# Heavy and light chain contacts on a Flavobacteriaceae Dabb family protein

## The target surface

The binder covers a mostly helical face of the target, a Dabb family protein from Flavobacteriaceae. Acidic side chains line much of this face, with histidines, small nonpolar residues and a few lysines among them, and a greasy patch is formed by residues from both helix and strand. The binder is an antibody Fv, a heavy and a light variable domain. Every structure and every binding effect on this page is computed; nothing here has been measured.

Target sequence: MKVDSNNFEPTFVHNVYFWLKNPNSEDDKKVFKTSLRKFLDASKYANTNFIGVAPNATRDVVDGSFTFSLLVSFTSVENQQKYQDEEAHLTFIEESAHLWDKVVVYDSTTI

Starting design, heavy then light chain: VH: QVQLVESGGGLVKPGGSLRLSCAASGFTFSNSWMSWVRQAPGKGLEWVGRILSKSEGYTTDYAAPVKGRFTFSRDDSKNTLYLQMSSLKTEDTALYYCTTMRYGYSGELQIDQYWGQGTLVTVSS VL: DIQMTQSPSSLSASVGDRVTITCRASQSIGYGFNWYQQKPGKAPKFLIYAANRLAGGVPSRFRGSGSGTDFTLTISSLQPEDFATYYCQQKKSTPFTFGQGTKVEIK

The two are predicted to dock like this:
Amino acid sequence: MKVDSNNFEPTFVHNVYFWLKNPNSEDDKKVFKTSLRKFLDASKYANTNFIGVAPNATRDVVDGSFTFSLLVSFTSVENQQKYQDEEAHLTFIEESAHLWDKVVVYDSTTI
Amino acid sequence: QVQLVESGGGLVKPGGSLRLSCAASGFTFSNSWMSWVRQAPGKGLEWVGRILSKSEGYTTDYAAPVKGRFTFSRDDSKNTLYLQMSSLKTEDTALYYCTTMRYGYSGELQIDQYWGQGTLVTVSS
Amino acid sequence: DIQMTQSPSSLSASVGDRVTITCRASQSIGYGFNWYQQKPGKAPKFLIYAANRLAGGVPSRFRGSGSGTDFTLTISSLQPEDFATYYCQQKKSTPFTFGQGTKVEIK
């Protein structure tokens, strides 16, 4: 399959950073990842997504304090809003919110 | 603003029927799961059941005391939830609330739950 | 069905008191657990979900704790507006049953 791999044109990018209460607990991390993946797989709007961890970085500008990151891209603001209102999203929050201490969201729109 | 308004309550004799409505506004009703909760006068909360959205085939779940007598339905074009009650008993006397959970846009990934003010059903001879 | 048993059924307290209400599930429900506040003549207010997460606009004096079968609601310094009936609810599996309620009254 050939896609336009050099043409990433979302209009809205949703970045979320999670700090778990117990960031060294392999059990807690597994529950979190499983719940988040289940939500993203069920979502009608989260087609382009990425779940990451902080890399081992030495540069001072790299903030590696978070436990997990999430990136979701959207072709419209309306689709991001529909994503937020999905029952699968509510289910993820209900299943996982007891695991995190802090969440930070950086949303941005295309220039 | 999310708003839920129940209506259709009243006085009915045992064995009778009644249809309640819940008018919804301020959110995408067609994507939401909806629930009914009742409260007998001076008593606690009792979950009655729920109806899922179209994407889940409008699946319903009912509490045992009402199963087979109550039927939930919805009209997504009118943003309205319905509760059809039949074979009513005096034990069904209660204030009936509709309720829904939504994503909360204030704060960090939170859930809010919205309730109407309820509609009173009195089942009495 | 999962039964939810609250304790105590009622209590009297003064403004400024620490208040603790407990709820026990008849089987493990993990973190699928909510607390509600209800004042006379009003619809219930969503207070805590996922056992320990505050709903929007809920003051930080409210705290939920517990998992599995034993859950606790704590009010660290009772205020005049906190006199109400509190209900627990399990959200693990349908029917999503409530506890019988705990009435908090002014001493």

Residues are numbered sequentially along each chain as shown, not by an antibody scheme. In the starting model, heavy CDR-H3 supplies most of the contacts. R102 pairs with target D85 and E87, while L109 and I111 cover the greasy patch around target I93. The light chain reaches target E94, A97, H98 and W100.

## The K44 edge and the E94 helix

The first mutant is heavy S55E/light Y31G. Heavy S55, in CDR-H2, only grazes target K44, and light Y31, in CDR-L1, packs against target H98. It is the S55E/Y31G variant whose binding to the target is assessed here, and that binding is predicted to be stronger than that of the starting design. It becomes the working design. In the model, E55 forms a salt bridge with K44, while G31 makes only slight contact with E94 and H98. The new charge pair is a plausible reason, though the two substitutions are not separated.

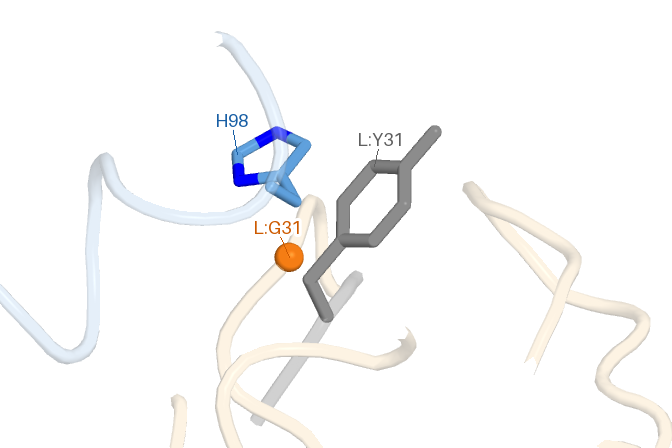
Light Y31G beside target H98, with the old side chain in gray, the new residue in orange and the target in blue. Here and below, any dashes link polar atoms that lie close in one sampled model; the text goes by what most predictions agree on, which may be fewer bonds.

Light K91S changes one CDR-L3 residue, a lysine in a salt bridge with target E94. For the K91S variant, predicted affinity for the target relative to the working design falls sharply, so the working design stays as it is. S91 has no steady contact with the target, and heavy Y105 also loses a hydrogen bond to D85. Serine is short and uncharged, so it probably cannot replace lysine's pairing with the glutamate.

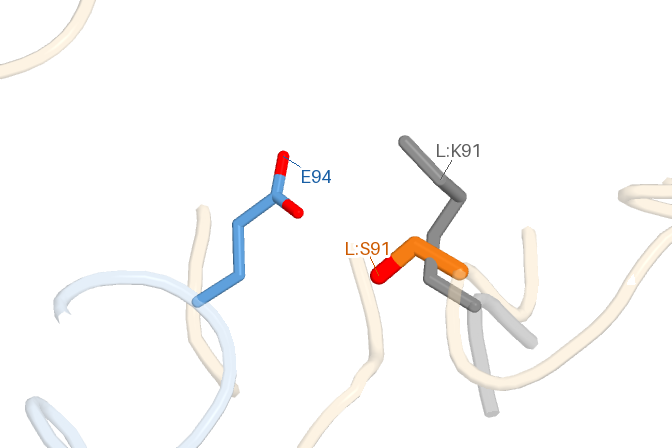
Light K91S, with target E94 drawn.

## Heavy Y103 and the CDR-L2 edge

The next mutant, heavy N31G/Y103P, touches two loops. N31, in CDR-H1, is at the margin of target E87; Y103, in CDR-H3, packs on target Q84, H89, L90 and I93. With N31G/Y103P, the predicted affinity of the binder for the target stays about where it was, and the substitutions are not carried forward. P103 now packs on D85 and L90 only, and heavy Y105 loses its hydrogen bond to D85. The contacts do not explain why so much lost packing costs so little.

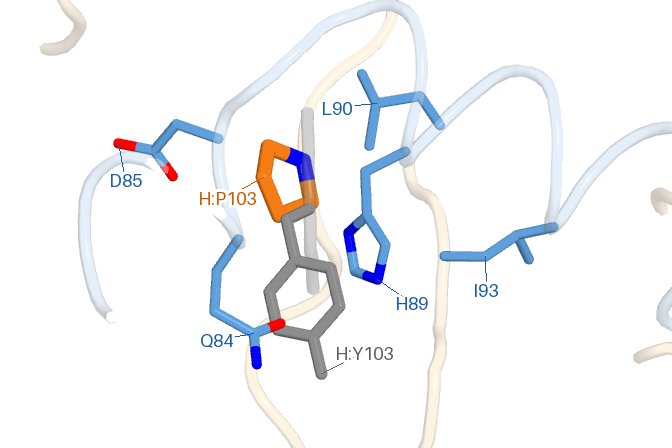
Heavy Y103P, with target Q84, D85, H89, L90 and I93 drawn.

Heavy N31S/light R53K revisits N31 and adds a change in CDR-L2, where R53 packs on target A97 and W100 and hydrogen-bonds to the backbone of both. It is the N31S/R53K variant whose binding is assessed here, and that binding is predicted to be stronger than that of the working design, which it replaces. S31 still only skims E87. K53 keeps both backbone hydrogen bonds and its packing on A97, but sits near the like-charged target K21. These contacts do not account for the gain, nor show which substitution brings it.

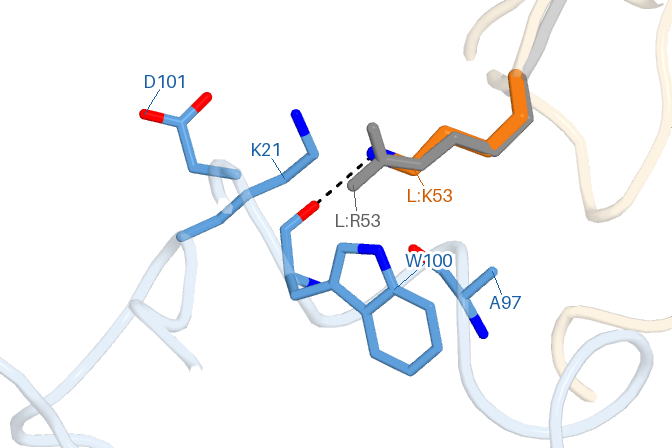
Light R53K, with target K21, A97, W100 and D101 drawn.

Light A55G is a small trim in CDR-L2, at a residue with no steady contact with the target. For the A55G variant, affinity relative to the working design is predicted to stay about level, and A55 is kept. G55 touches nothing on the target either, although heavy R102 loses its packing on D85. Removing one methyl group away from the interface would be expected to matter little.

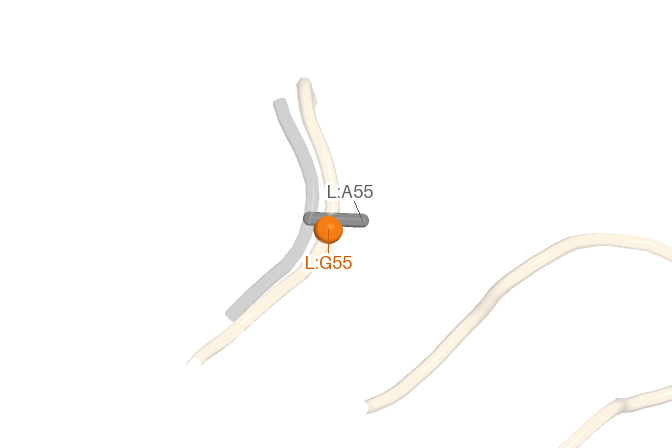
Light A55G, with no target residue close enough to be drawn.

## The greasy patch and its neighbours

Heavy L109R/light G31Q places larger, polar side chains at two sites. L109, in CDR-H3, packs on target F18, H89, I93, W100 and V103; G31 lightly touches E94 and H98. With L109R/G31Q, the predicted affinity of the binder for the target falls steeply, and the working design stands. The model gives neither new side chain a clear placement. A charged arginine probably suits this largely nonpolar patch poorly, but glutamine may share the blame.

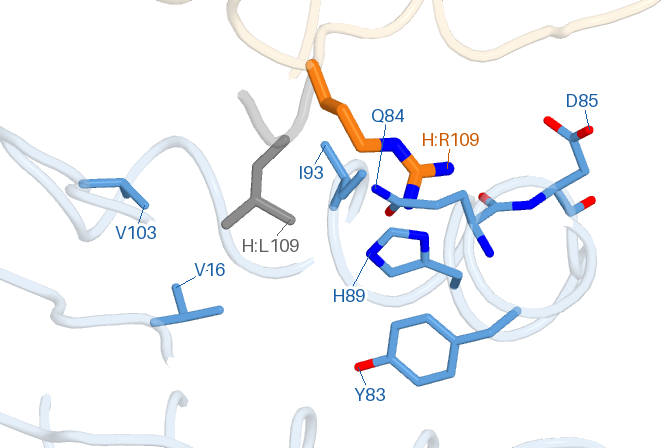
Heavy L109R laid onto the earlier design's pose, with target V16, Y83, Q84, D85, H89, I93 and V103 drawn.

Heavy E55D/Y103F makes two conservative changes. E55 packs on target K44, and Y103 packs on Q84, H89, L90 and I93. It is the E55D/Y103F variant whose binding is assessed here, and that binding is predicted to be weaker than that of the working design, which is retained. D55 turns to target Y45, with packing and a hydrogen bond. F103 keeps Q84, H89 and I93 but not L90, and its backbone hydrogen-bonds to D85. Aspartate is shorter than glutamate, which may be why K44 is lost; the share of each substitution is unknown.

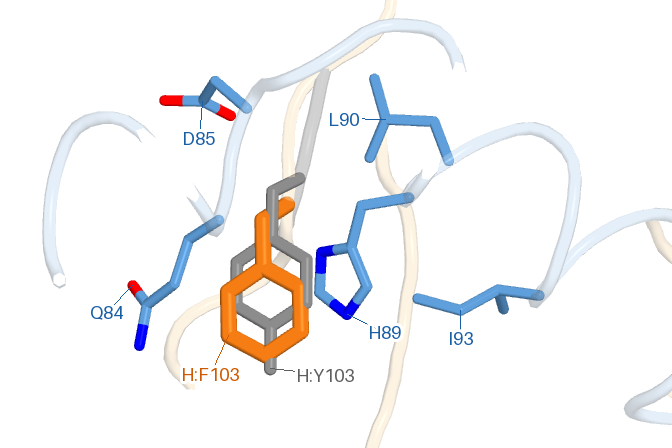
Heavy Y103F, with target Q84, D85, H89, L90 and I93 drawn.

Light A50G/N52H alters two CDR-L2 contacts: A50 packs on target A97, while N52 packs on H98 and hydrogen-bonds to its backbone. For the A50G/N52H variant, predicted affinity relative to the working design falls, and neither substitution is kept. G50 makes only passing contact with E94 and H98, and H52 hydrogen-bonds to K21 instead. Light N34 gains a hydrogen bond to E94, but K53 loses the one to the A97 backbone. The new polar contacts apparently do not repay what is lost at A97 and H98.

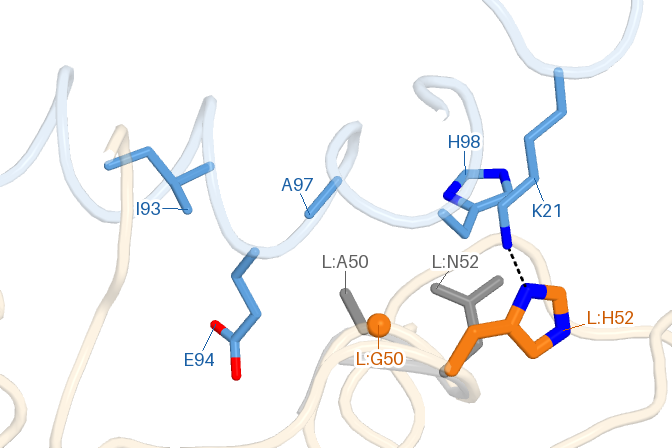
Light A50G and N52H, with target K21, I93, E94, A97 and H98 drawn.

## CDR-L1 over E94 and E95

Light G32M puts a long side chain into CDR-L1, where glycine barely reaches target E94. With G32M, the predicted affinity of the binder for the target rises, and the mutant becomes the working design. M32 packs on E94 and E95, while heavy R102 loses its packing on D85. As a single substitution, it isolates the effect: methionine's length probably adds useful contact where glycine has no side chain to offer.

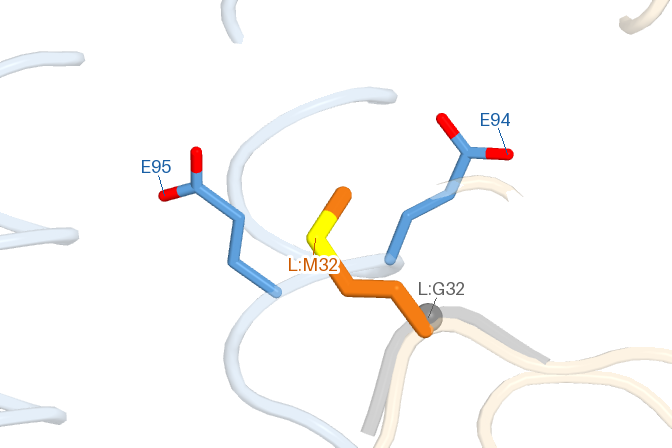
Light G32M, with target E94 and E95 drawn.

Heavy E55S/light K91F removes a charge from each chain. E55 holds target K44 in a salt bridge, and K91 does the same with E94. It is the E55S/K91F variant whose binding is assessed here, and that binding is predicted to be far weaker than that of the working design, which remains in place. Neither new residue is placed clearly. Losing two opposite-charge pairs is a likely cause, and K91S alone had already pointed the same way for the light chain.

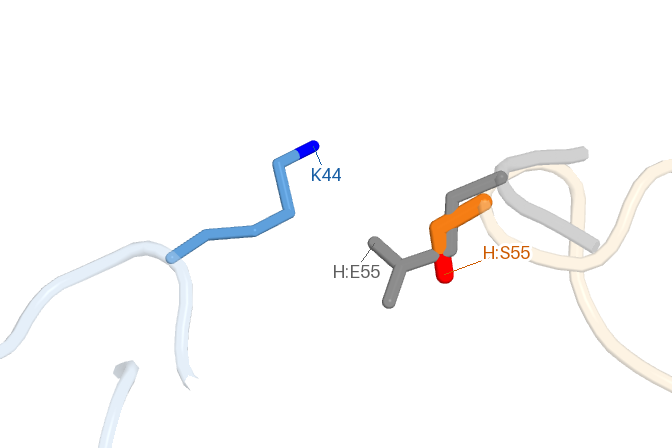
Heavy E55S laid onto the earlier design's pose, with target K44 drawn.

Light G31T adds a small branched side chain in CDR-L1, where G31 lightly touches target E94 and H98. For the G31T variant, predicted affinity relative to the working design falls sharply, and glycine stays. T31 does gain packing and a hydrogen bond to H98, yet light A50 loses its packing on A97 and N52 its hydrogen bond to the H98 backbone. The added bulk may disturb these neighbouring contacts.

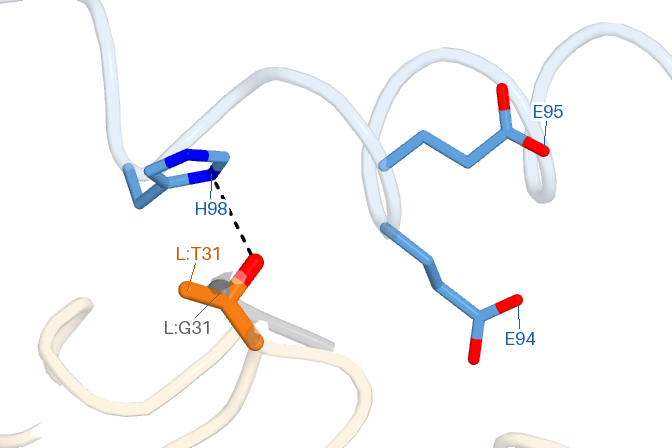
Light G31T, with target E94, E95 and H98 drawn.

## CDR-H3 and its light-chain partners

Heavy E108W/light M32H changes a CDR-H3 residue that barely meets target V103, and the methionine that packs on E94 and E95. With E108W/M32H, the predicted affinity of the binder for the target drops heavily, and the working design is unchanged. W108 packs on H14 and V105, while H32 keeps E95 but not E94. The contacts do not explain so large a loss, nor assign it to either residue.

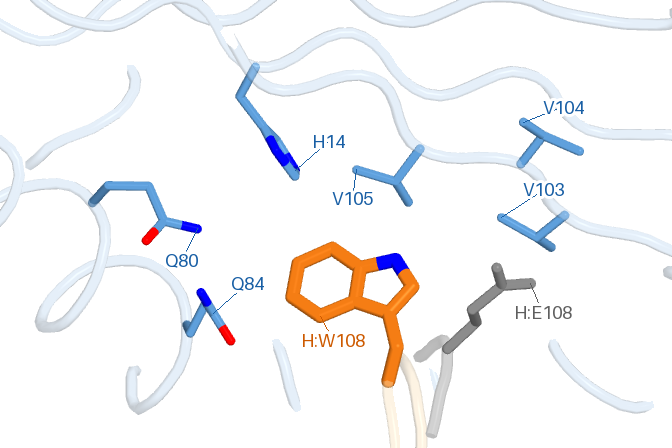
Heavy E108W, with target H14, Q80, Q84, V103, V104 and V105 drawn.

Heavy L109W/light K91H returns to two earlier positions: L109 on target F18, I93, W100 and V103, and K91 in its salt bridge with E94. It is the L109W/K91H variant whose binding is assessed here, and that binding is predicted to be far weaker than that of the working design, which is kept. The model settles neither side chain. Tryptophan may be too large for leucine's place, and histidine is a less dependable positive charge than lysine; the pair cannot say which matters more.

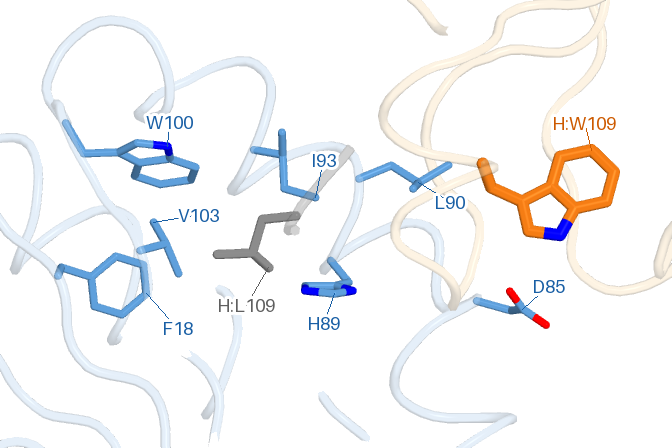
Heavy L109W laid onto the earlier design's pose, with target F18, D85, H89, L90, I93, W100 and V103 drawn.

Heavy R102K/light A50F pairs a like-for-like charge with a large aromatic. R102 forms a salt bridge with target D85, and A50 packs on A97. For the R102K/A50F variant, predicted affinity relative to the working design falls a long way, and both original residues stay. Neither replacement has a clear placement. Lysine preserves the positive charge, so phenylalanine's bulk beside A97 is the likelier problem, though this is unproven.

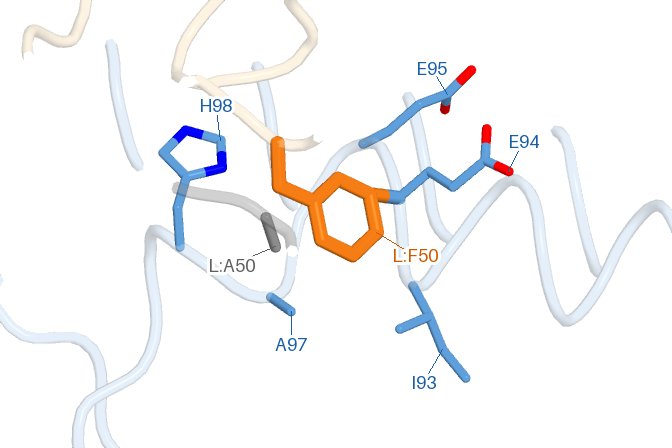
Light A50F, with target I93, E94, E95, A97 and H98 drawn.

Heavy Y103L/I111T changes two CDR-H3 contacts. Y103 packs on target Q84, H89, L90 and I93; I111 packs on L90, I93 and E94. With Y103L/I111T, the predicted affinity of the binder for the target falls severely, and the substitutions are dropped. Neither side chain is clearly placed. Threonine is more polar than isoleucine and may suit the nonpolar contacts less well, but the effects remain entangled.

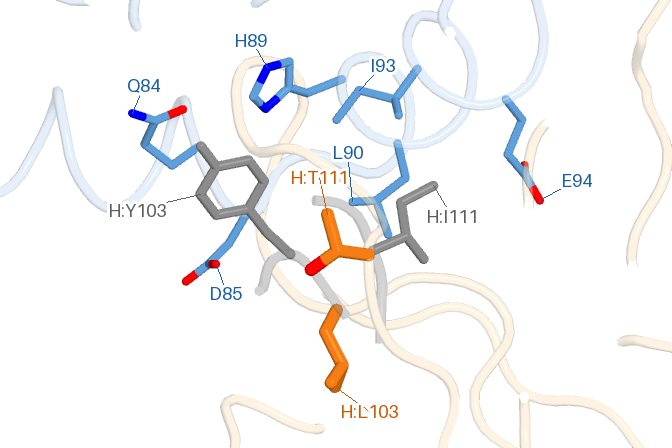
Heavy Y103L and I111T laid onto the earlier design's pose, with target Q84, D85, H89, L90, I93 and E94 drawn.

## The best design and what the target wants

The best design overall is the light G32M mutant. Relative to the start it carries heavy N31S and S55E with light Y31G, G32M and R53K, and its predicted binding is far stronger.

Final design, heavy then light chain: VH: QVQLVESGGGLVKPGGSLRLSCAASGFTFSSSWMSWVRQAPGKGLEWVGRILSKEEGYTTDYAAPVKGRFTFSRDDSKNTLYLQMSSLKTEDTALYYCTTMRYGYSGELQIDQYWGQGTLVTVSS VL: DIQMTQSPSSLSASVGDRVTITCRASQSIGGMFNWYQQKPGKAPKFLIYAANKLAGGVPSRFRGSGSGTDFTLTISSLQPEDFATYYCQQKKSTPFTFGQGTKVEIK

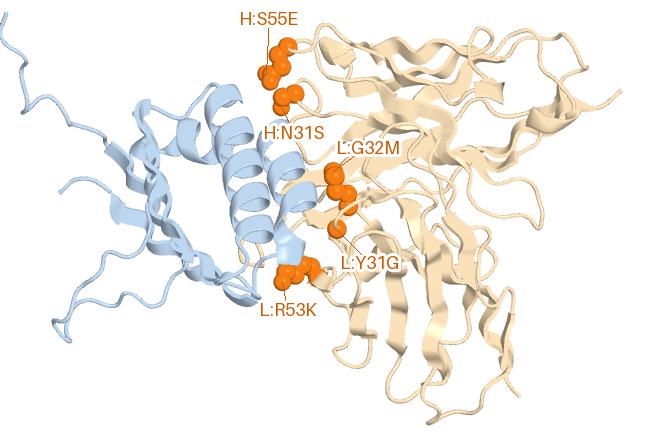
The whole final complex, with the target in pale blue, the binder in pale orange and the side chains that differ from the start as orange spheres.

The predictions favor a binder that answers the target's charges and fills its greasy patch without crowding. Light K91 has the clearest case: a positive side chain opposite E94, since serine alone is costly and both other replacements come with large losses. Heavy E55 suits K44, with aspartate and serine each appearing only in weaker pairs. Heavy R102 meets D85, but its one replacement was never tested alone.

At heavy L109, a medium-sized nonpolar side chain looks best; arginine and tryptophan both accompany large losses. Heavy I111 probably wants the same character, on thinner evidence. Heavy Y103 is unsettled, because proline was tolerated in one pair while phenylalanine and leucine sat in weaker ones.

On the light chain, position 31 favors glycine, and even threonine is costly there. Next to it, position 32 gains from methionine's reach. A50 seems best left small and nonpolar, and N52 is worth keeping for H98. The main things to avoid are lost charge at E94, charge or excess bulk in the greasy patch, and added side chains at light position 31, even when they bring a new hydrogen bond.